Testing substitutions in a nanobody against a MerR family regulator

Target: MerR family transcriptional regulator, from Eubacteriales
Target sequence: MYKIGQFSILCRTPIKTLRYYDEINLLKPEKVDECTNYRLYTTNQLIQIHYINSLRQIGFSIKDIKSIMSGHDVGLILNSKKSELQKELIEINNKLSKLNFILDEKEEKVLMEYQAVIKNTPECIVYSKKMILPNGSSP
Starting nanobody (VHH), numbered sequentially from its first residue: QVQLVESGGALVQPGGSLRLSCAASGFTSGIILLRWYRQAPGKEREWVAGMSANTGDTSYEDSVKGRFTISRDDARNTVYLQMNSLKPEDTAVYYCNVFARKNYWGQGTQVTVSS

Predicted starting complex, target first:
């Protein structure tokens, strides 16, 4: 049996969070010592809190976690979260592609400016500007 | 060495009652959830009832709410499903499920509701 402070260290969960889980009936201690009022947890409850923490890390709300932990069918809830995360992954990949295009375009622009300087082109002068990367204008 | 053995399935008339039992053995780690599922002929397995091993909170599929009750006896390491007011549509193989590190399933017990 572990007191709440020892259990908190073992499961890497703040004492305040463990008290909150008891208050909302999400994870209750194995017993409360009648003489000392200490909350006592078991080694087997590490499985329960690790599962709760995994659901939190995935991004489930406390409301969803309570539904899951009451023994409700989780298939729809889990599949819905999976679809949500897959959609976020696609969006992140799209952002990376846009950034990579900007990075490649920046390198091309620098290279083209080098080529323009080597050819000694009056067109650079006409639009501005100078030594800085132009887009039709100076700096 | 984990084993779940369901029993209590029978042929009953509409409006009758049955109590299913699931004897659990070989669990060495904490149990998270205790559940009952059922599978009617030609259908996918569906959830029926669940219970938190920690808090004792229960939940039920809408069509069985008020008729079925999940319970447990920790001294006997047994999970029960009390089924009252049985209907022909409750006919199925009933499966015990325990979630711990993973899902564990029994082999099922047949319930048939027919006149």

All structures and outcomes here are computed by a structure prediction model, not measured, and no experiment has confirmed them.

1. Up, down, or flat: predicted binding after F99I/R101K, two substitutions in the binder's CDR3?

Result: Down. The model ranks this candidate worse than the starting nanobody, which stays the working design. F99 lies against the target's Y51, and I99 hardly reaches it. K101 still rests on the target's I47, as R101 does. Elsewhere, the binder's L33 loses its contact with the target's G71. Losing the aromatic ring beside Y51 may contribute, but the two substitutions come together, so neither can be blamed alone.

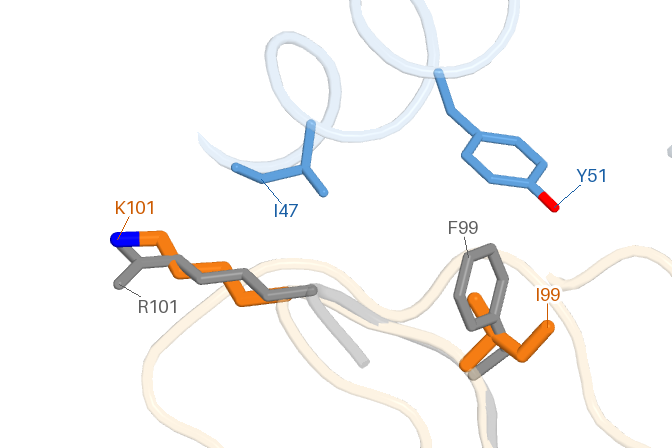
F99I/R101K beside target residues I47 and Y51, with the old side chains gray, the new ones orange and the target blue. Here and below, any dashes link polar atoms that lie close in one sampled model; the text goes by what most predictions agree on, which may be fewer bonds.

2. Would swapping the working design for the G30R/L33I variant, changed twice in CDR1, improve our predicted hit against the target?

Result: No, a setback, and a large one in the model. The working design is kept. G30 sits close to the target's N44 and I47 with only slight contact, while L33 lies against M69 and G71. The model finds no reliable placement for the double variant, so there are no new contacts to compare. R30 brings a long, charged side chain where there was none, and that may be hard to accommodate. The part played by I33 remains unknown.

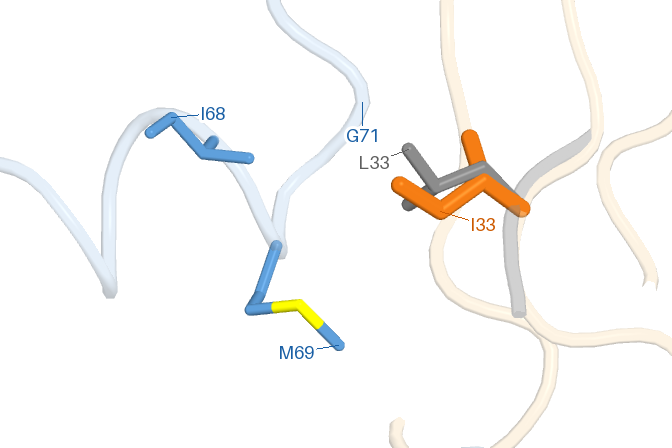
L33I laid onto the earlier pose, with target residues I68, M69 and G71.

3. Would A53T/S59L, both in CDR2, help or hurt the predicted interaction with the target?

Result: Hurt, badly. The modelled outcome is far worse, and the working design does not change. A53 only grazes the target's Q48. S59 does more: its side chain hydrogen-bonds to the backbone of S70 and H72, and it also rests against H72. The variant has no dependable modelled pose. Leucine's side chain cannot form hydrogen bonds, which is a plausible reason for the loss, though T53 arrives in the same candidate and may share in it.

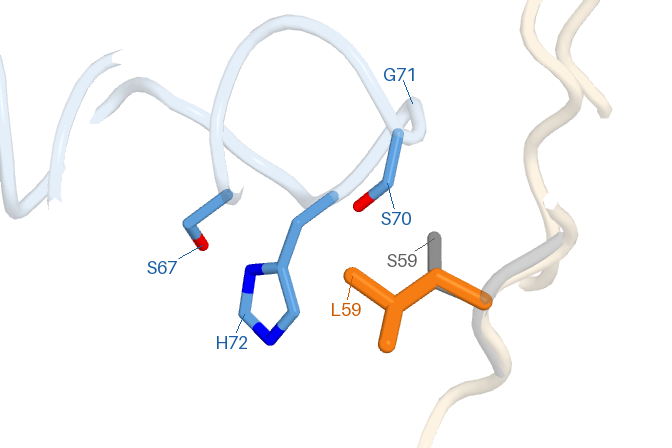
S59L laid onto the earlier pose, with target residues S67, S70, G71 and H72.

4. Up, down, or flat: predicted binding after S52N in CDR2?

Result: Up. The model ranks this candidate better, so N52 is carried forward in a new working design. S52 makes only glancing contact with the target's M69 and S70. N52 lies against M69, and its side chain hydrogen-bonds to that residue's backbone. Nearby, the binder's S59 now also touches S70. The likely reason is reach: asparagine is larger than serine and still polar.

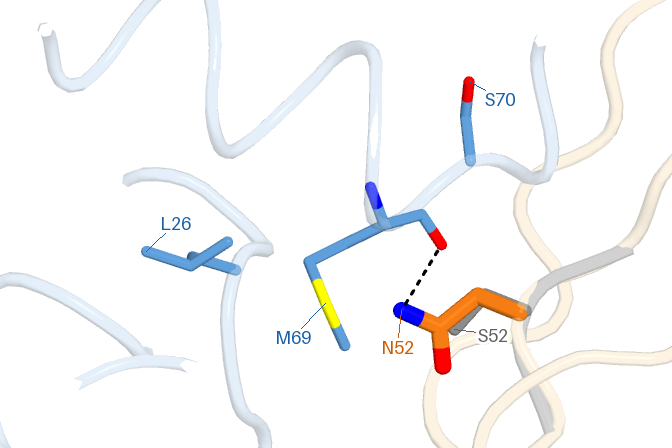
S52N beside target residues L26, M69 and S70.

5. Would swapping the working design for the R101K variant improve our predicted hit against the target?

Result: No, it's a lateral change. The model ranks the two about the same, and R101 stays. In the working design R101 has only a light touch on the target's I47, and K101 settles against it more fully. Both side chains are long and positively charged, which may be why so little changes. Since this substitution alone is predicted to cost nothing, F99I looks the likelier source of the drop in the first trial, although that test was made before N52 was present.

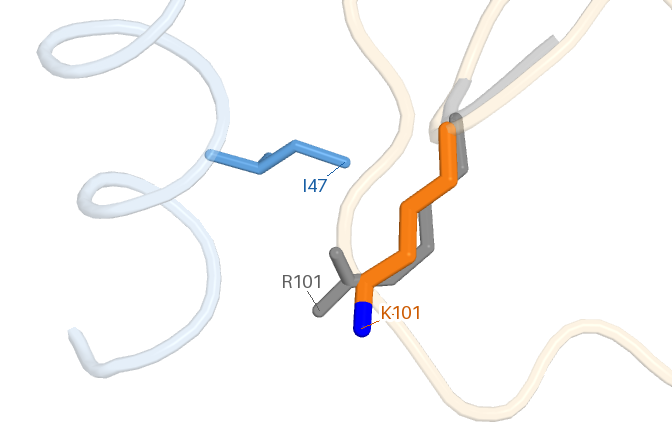
R101K beside target residue I47.

6. Would G50E, at the start of CDR2, help or hurt the predicted interaction with the target?

Result: Hurt, and severely. The candidate is ranked far worse, and the working design keeps G50. This glycine lies close to the target's S70 and G71 but makes little contact with them. With E50 the model has no trustworthy pose, so the new contacts are unknown. Glutamate puts a sizeable, charged side chain where glycine has none, and crowding is a reasonable suspicion.

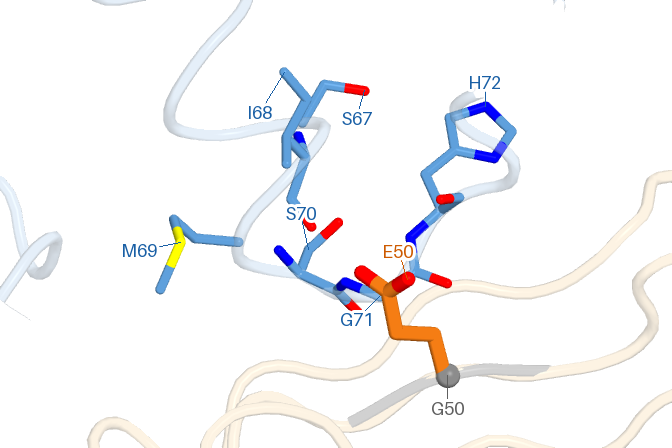
G50E laid onto the earlier pose, with target residues S67, I68, M69, S70, G71 and H72.

7. Up, down, or flat: predicted binding after I32E in CDR1?

Result: Down, by a wide margin in the model. I32 is retained. It rests against the target's I47, Y51 and M69, a largely nonpolar patch. For E32 the model offers no pose worth reading. The probable reason is polarity: a negatively charged side chain is a poor match for surroundings that suit isoleucine.

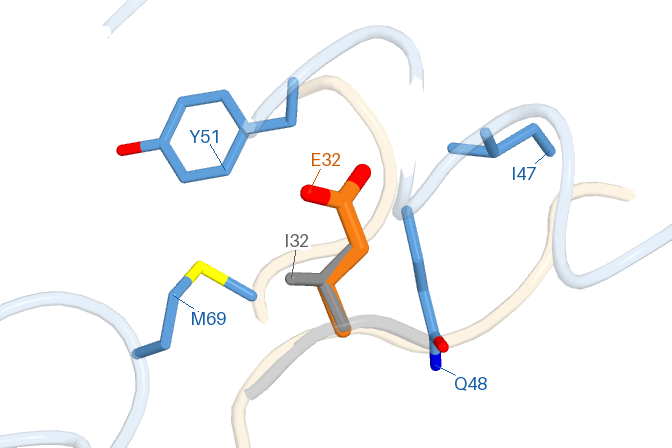
I32E laid onto the earlier pose, with target residues I47, Q48, Y51 and M69.

8. Would swapping the working design for the G30P variant, changed in CDR1, improve our predicted hit against the target?

Result: No, a setback. The model ranks it worse, and G30 stays. P30 does gain contact, lying against the target's N44 and I47, which G30 scarcely meets. New hydrogen bonds also appear from the binder's R35 to the backbone of G71, from Y37 to D73, and between the backbones of M51 and S70. Against that, I31 loses its backbone hydrogen bond to Q48, and I32 loses M69. Perhaps the loop needs glycine's flexibility, which proline removes.

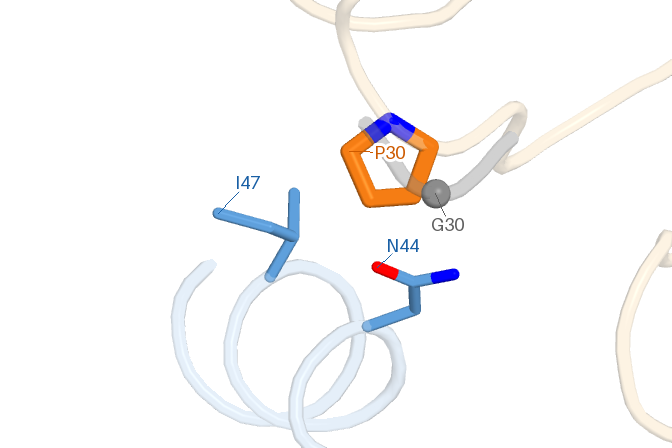
G30P beside target residues N44 and I47.

9. Would N54D in CDR2 help or hurt the predicted interaction with the target?

Result: Neither, really. The modelled outcome is about the same, so N54 is kept. N54's side chain hydrogen-bonds to the backbone of the target's K28 and rests on Q48. D54 instead hydrogen-bonds to Q45 and touches both Q45 and Q48, but it sits near E30, which is also negative. Around it, N52 gains a hydrogen bond to Q48 but no longer rests on M69, and D57 reaches S70. I31 loses its backbone hydrogen bond to Q48, and I32 its contact with M69. Gains and losses may roughly cancel.

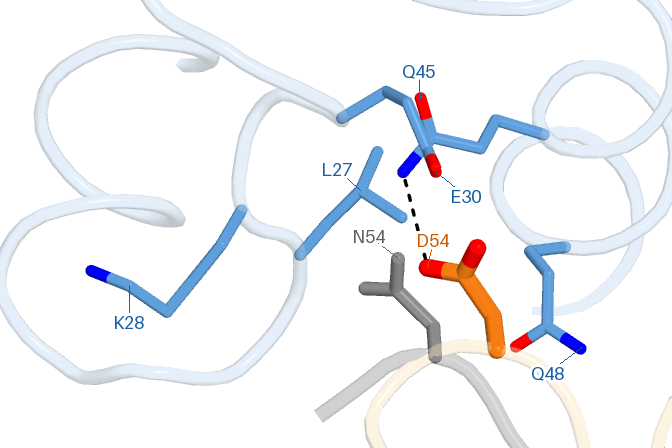
N54D beside target residues L27, K28, E30, Q45 and Q48.

10. Up, down, or flat: predicted binding after R35S in CDR1?

Result: Flat. The model sees no real difference, and R35 remains. R35 rests on the target's G71, while the shorter S35 has no lasting contact with the target. The binder's L33 trades M69 for S70, W47 loses D73, and N52 loses its hydrogen bond to the backbone of M69. So many losses might suggest a drop, and the contacts do not explain why none is predicted.

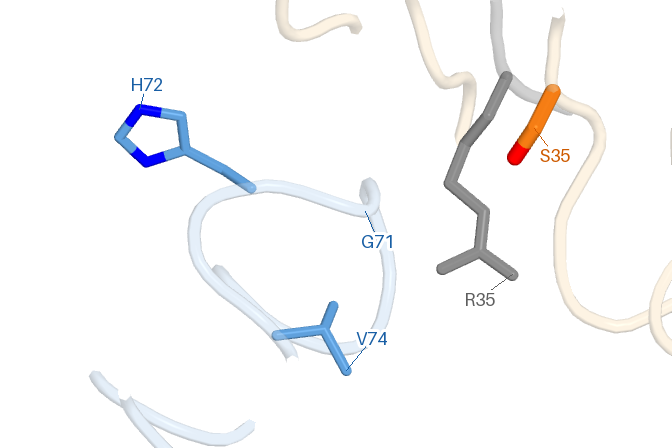
R35S beside target residues G71, H72 and V74.

11. Would swapping the working design for the G50A/N54Y variant, changed twice in CDR2, improve our predicted hit against the target?

Result: No, a setback, again a large one in the model. The working design stands. G50 has slight contact with the target's S70 and G71, while N54 bonds to the backbone of K28 and rests on Q48. No confident placement emerges for the pair. Both substitutions add bulk, and tyrosine adds a great deal, so crowding may be involved. Nothing here separates A50 from Y54.

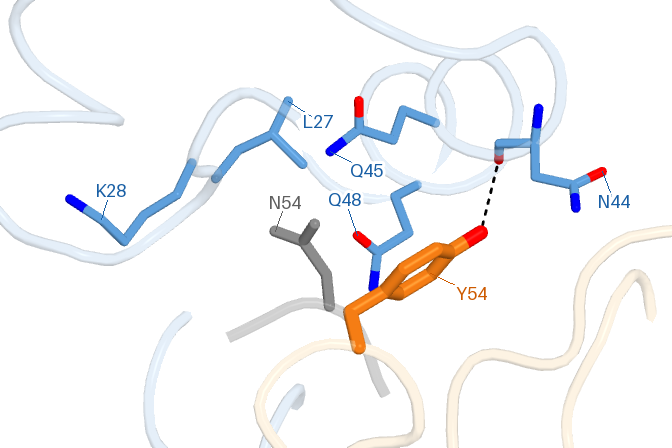
N54Y beside target residues L27, K28, N44, Q45 and Q48.

12. Would G30S in CDR1 help or hurt the predicted interaction with the target?

Result: Hurt. The model ranks it worse, and G30 stays. Yet S30 gains a side-chain hydrogen bond to the backbone of the target's N44 and rests on N44 and I47, while the binder's Y37 gains a hydrogen bond to D73. The contacts do not account for the drop. As with proline, lost flexibility is a possible cause.

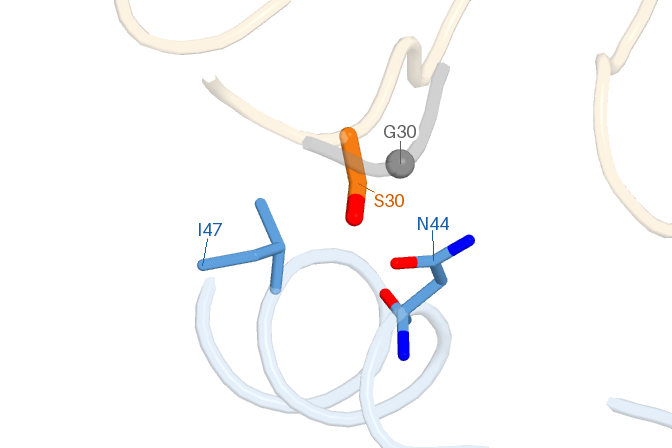
G30S beside target residues N44 and I47.

13. Up, down, or flat: predicted binding after D57V in CDR2?

Result: Flat. The model places it level with the working design, which keeps D57. D57 hydrogen-bonds to the target's N25. V57 cannot, but it rests on S70 instead. N52 gains a hydrogen bond to Q48 and gives up its packing against M69. One set of contacts seems to stand in for the other.

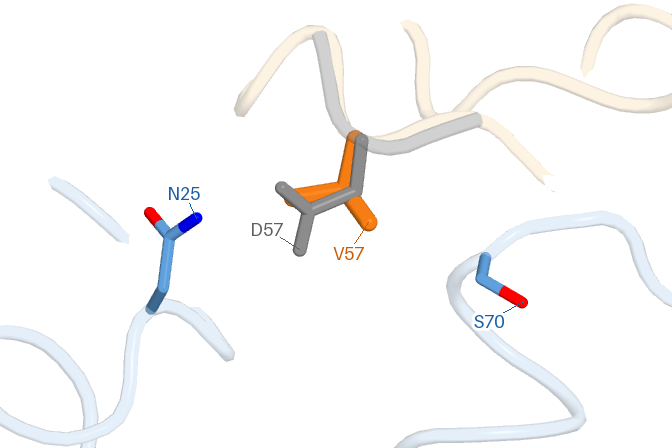
D57V beside target residues N25 and S70.

14. Would swapping the working design for the S59N variant, changed in CDR2, improve our predicted hit against the target?

Result: No, a setback. The modelled outcome is worse, and S59 stays. S59's side chain hydrogen-bonds to the backbone of the target's S70 and H72, and it rests on both residues. N59 still touches H72 and hydrogen-bonds to S70, but both bonds to the backbone are gone. Their loss is the likely reason: being polar is not enough if the larger side chain misses those partners.

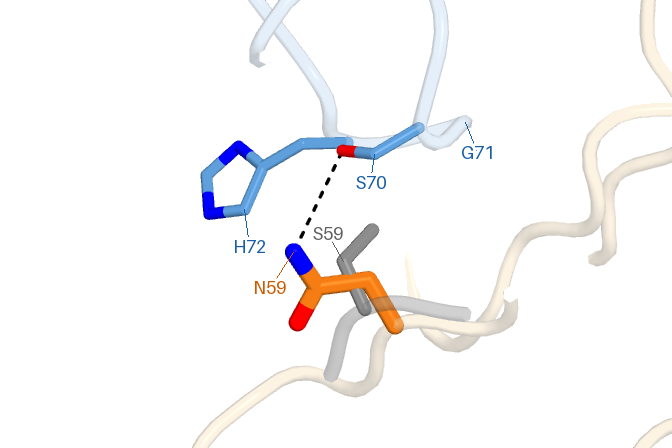
S59N beside target residues S70, G71 and H72.

15. Would L33H/L34M, neighbours in CDR1, help or hurt the predicted interaction with the target?

Result: Help. The model ranks the candidate better, and both substitutions enter the working design. H33 touches the same target residues as L33, M69 and G71, while position 34 has no steady contact before or after. The backbones of the binder's M51 and the target's S70 gain a hydrogen bond. N52 loses its bond to the backbone of M69, though it still rests there, and S59 loses its packing on S70. These mixed changes do not clearly explain the gain, and the two substitutions are not tested apart.

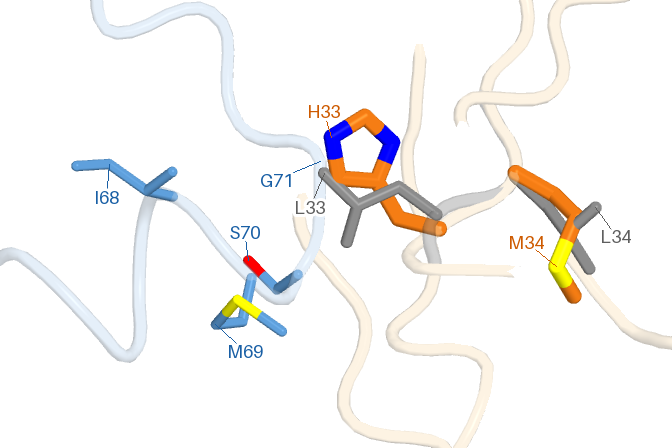
L33H/L34M beside target residues I68, M69, S70 and G71.

The last working design is the overall best. It differs from the starting nanobody by L33H, L34M and S52N, and it is predicted to be far better, with moderate confidence in its modelled interface.
Final design: QVQLVESGGALVQPGGSLRLSCAASGFTSGIIHMRWYRQAPGKEREWVAGMNANTGDTSYEDSVKGRFTISRDDARNTVYLQMNSLKPEDTAVYYCNVFARKNYWGQGTQVTVSS

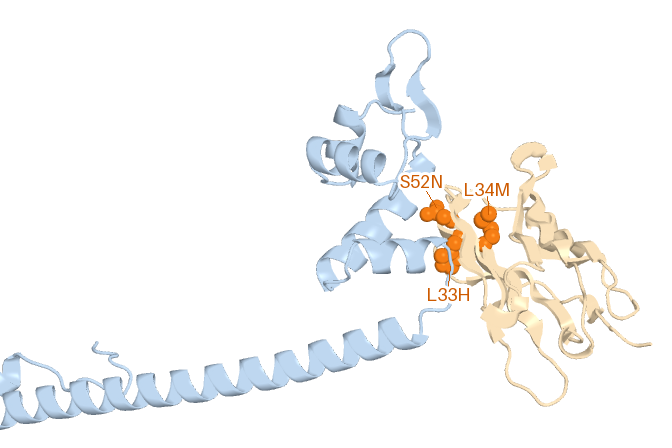
The whole final complex, with the target pale blue, the binder pale orange and the side chains that differ from the start shown as orange spheres.

What does this target want from a binder? The predictions favor a nonpolar side chain at position 32, facing I47, Y51 and M69, and they warn against a negative charge there. They favor asparagine at 52, where it can reach M69, and serine at 59, small and polar enough to bond to the backbone of S70 and H72. An aromatic residue at 99, beside Y51, also looks worth keeping, though F99I was tried only alongside R101K.

Glycine is the safest choice at 30, where proline and serine each lose alone and arginine loses in a pair. It is also safest at 50, where glutamate fails alone and alanine fails alongside N54Y. Extra contacts at position 30 do not rescue the prediction. Histidine at 33 with methionine at 34 is favored as a pair, with the credit unassigned. Positions 35, 57 and 101 tolerate the single changes tried, as does 54 for aspartate, so they look like poor places to seek large gains with similar changes.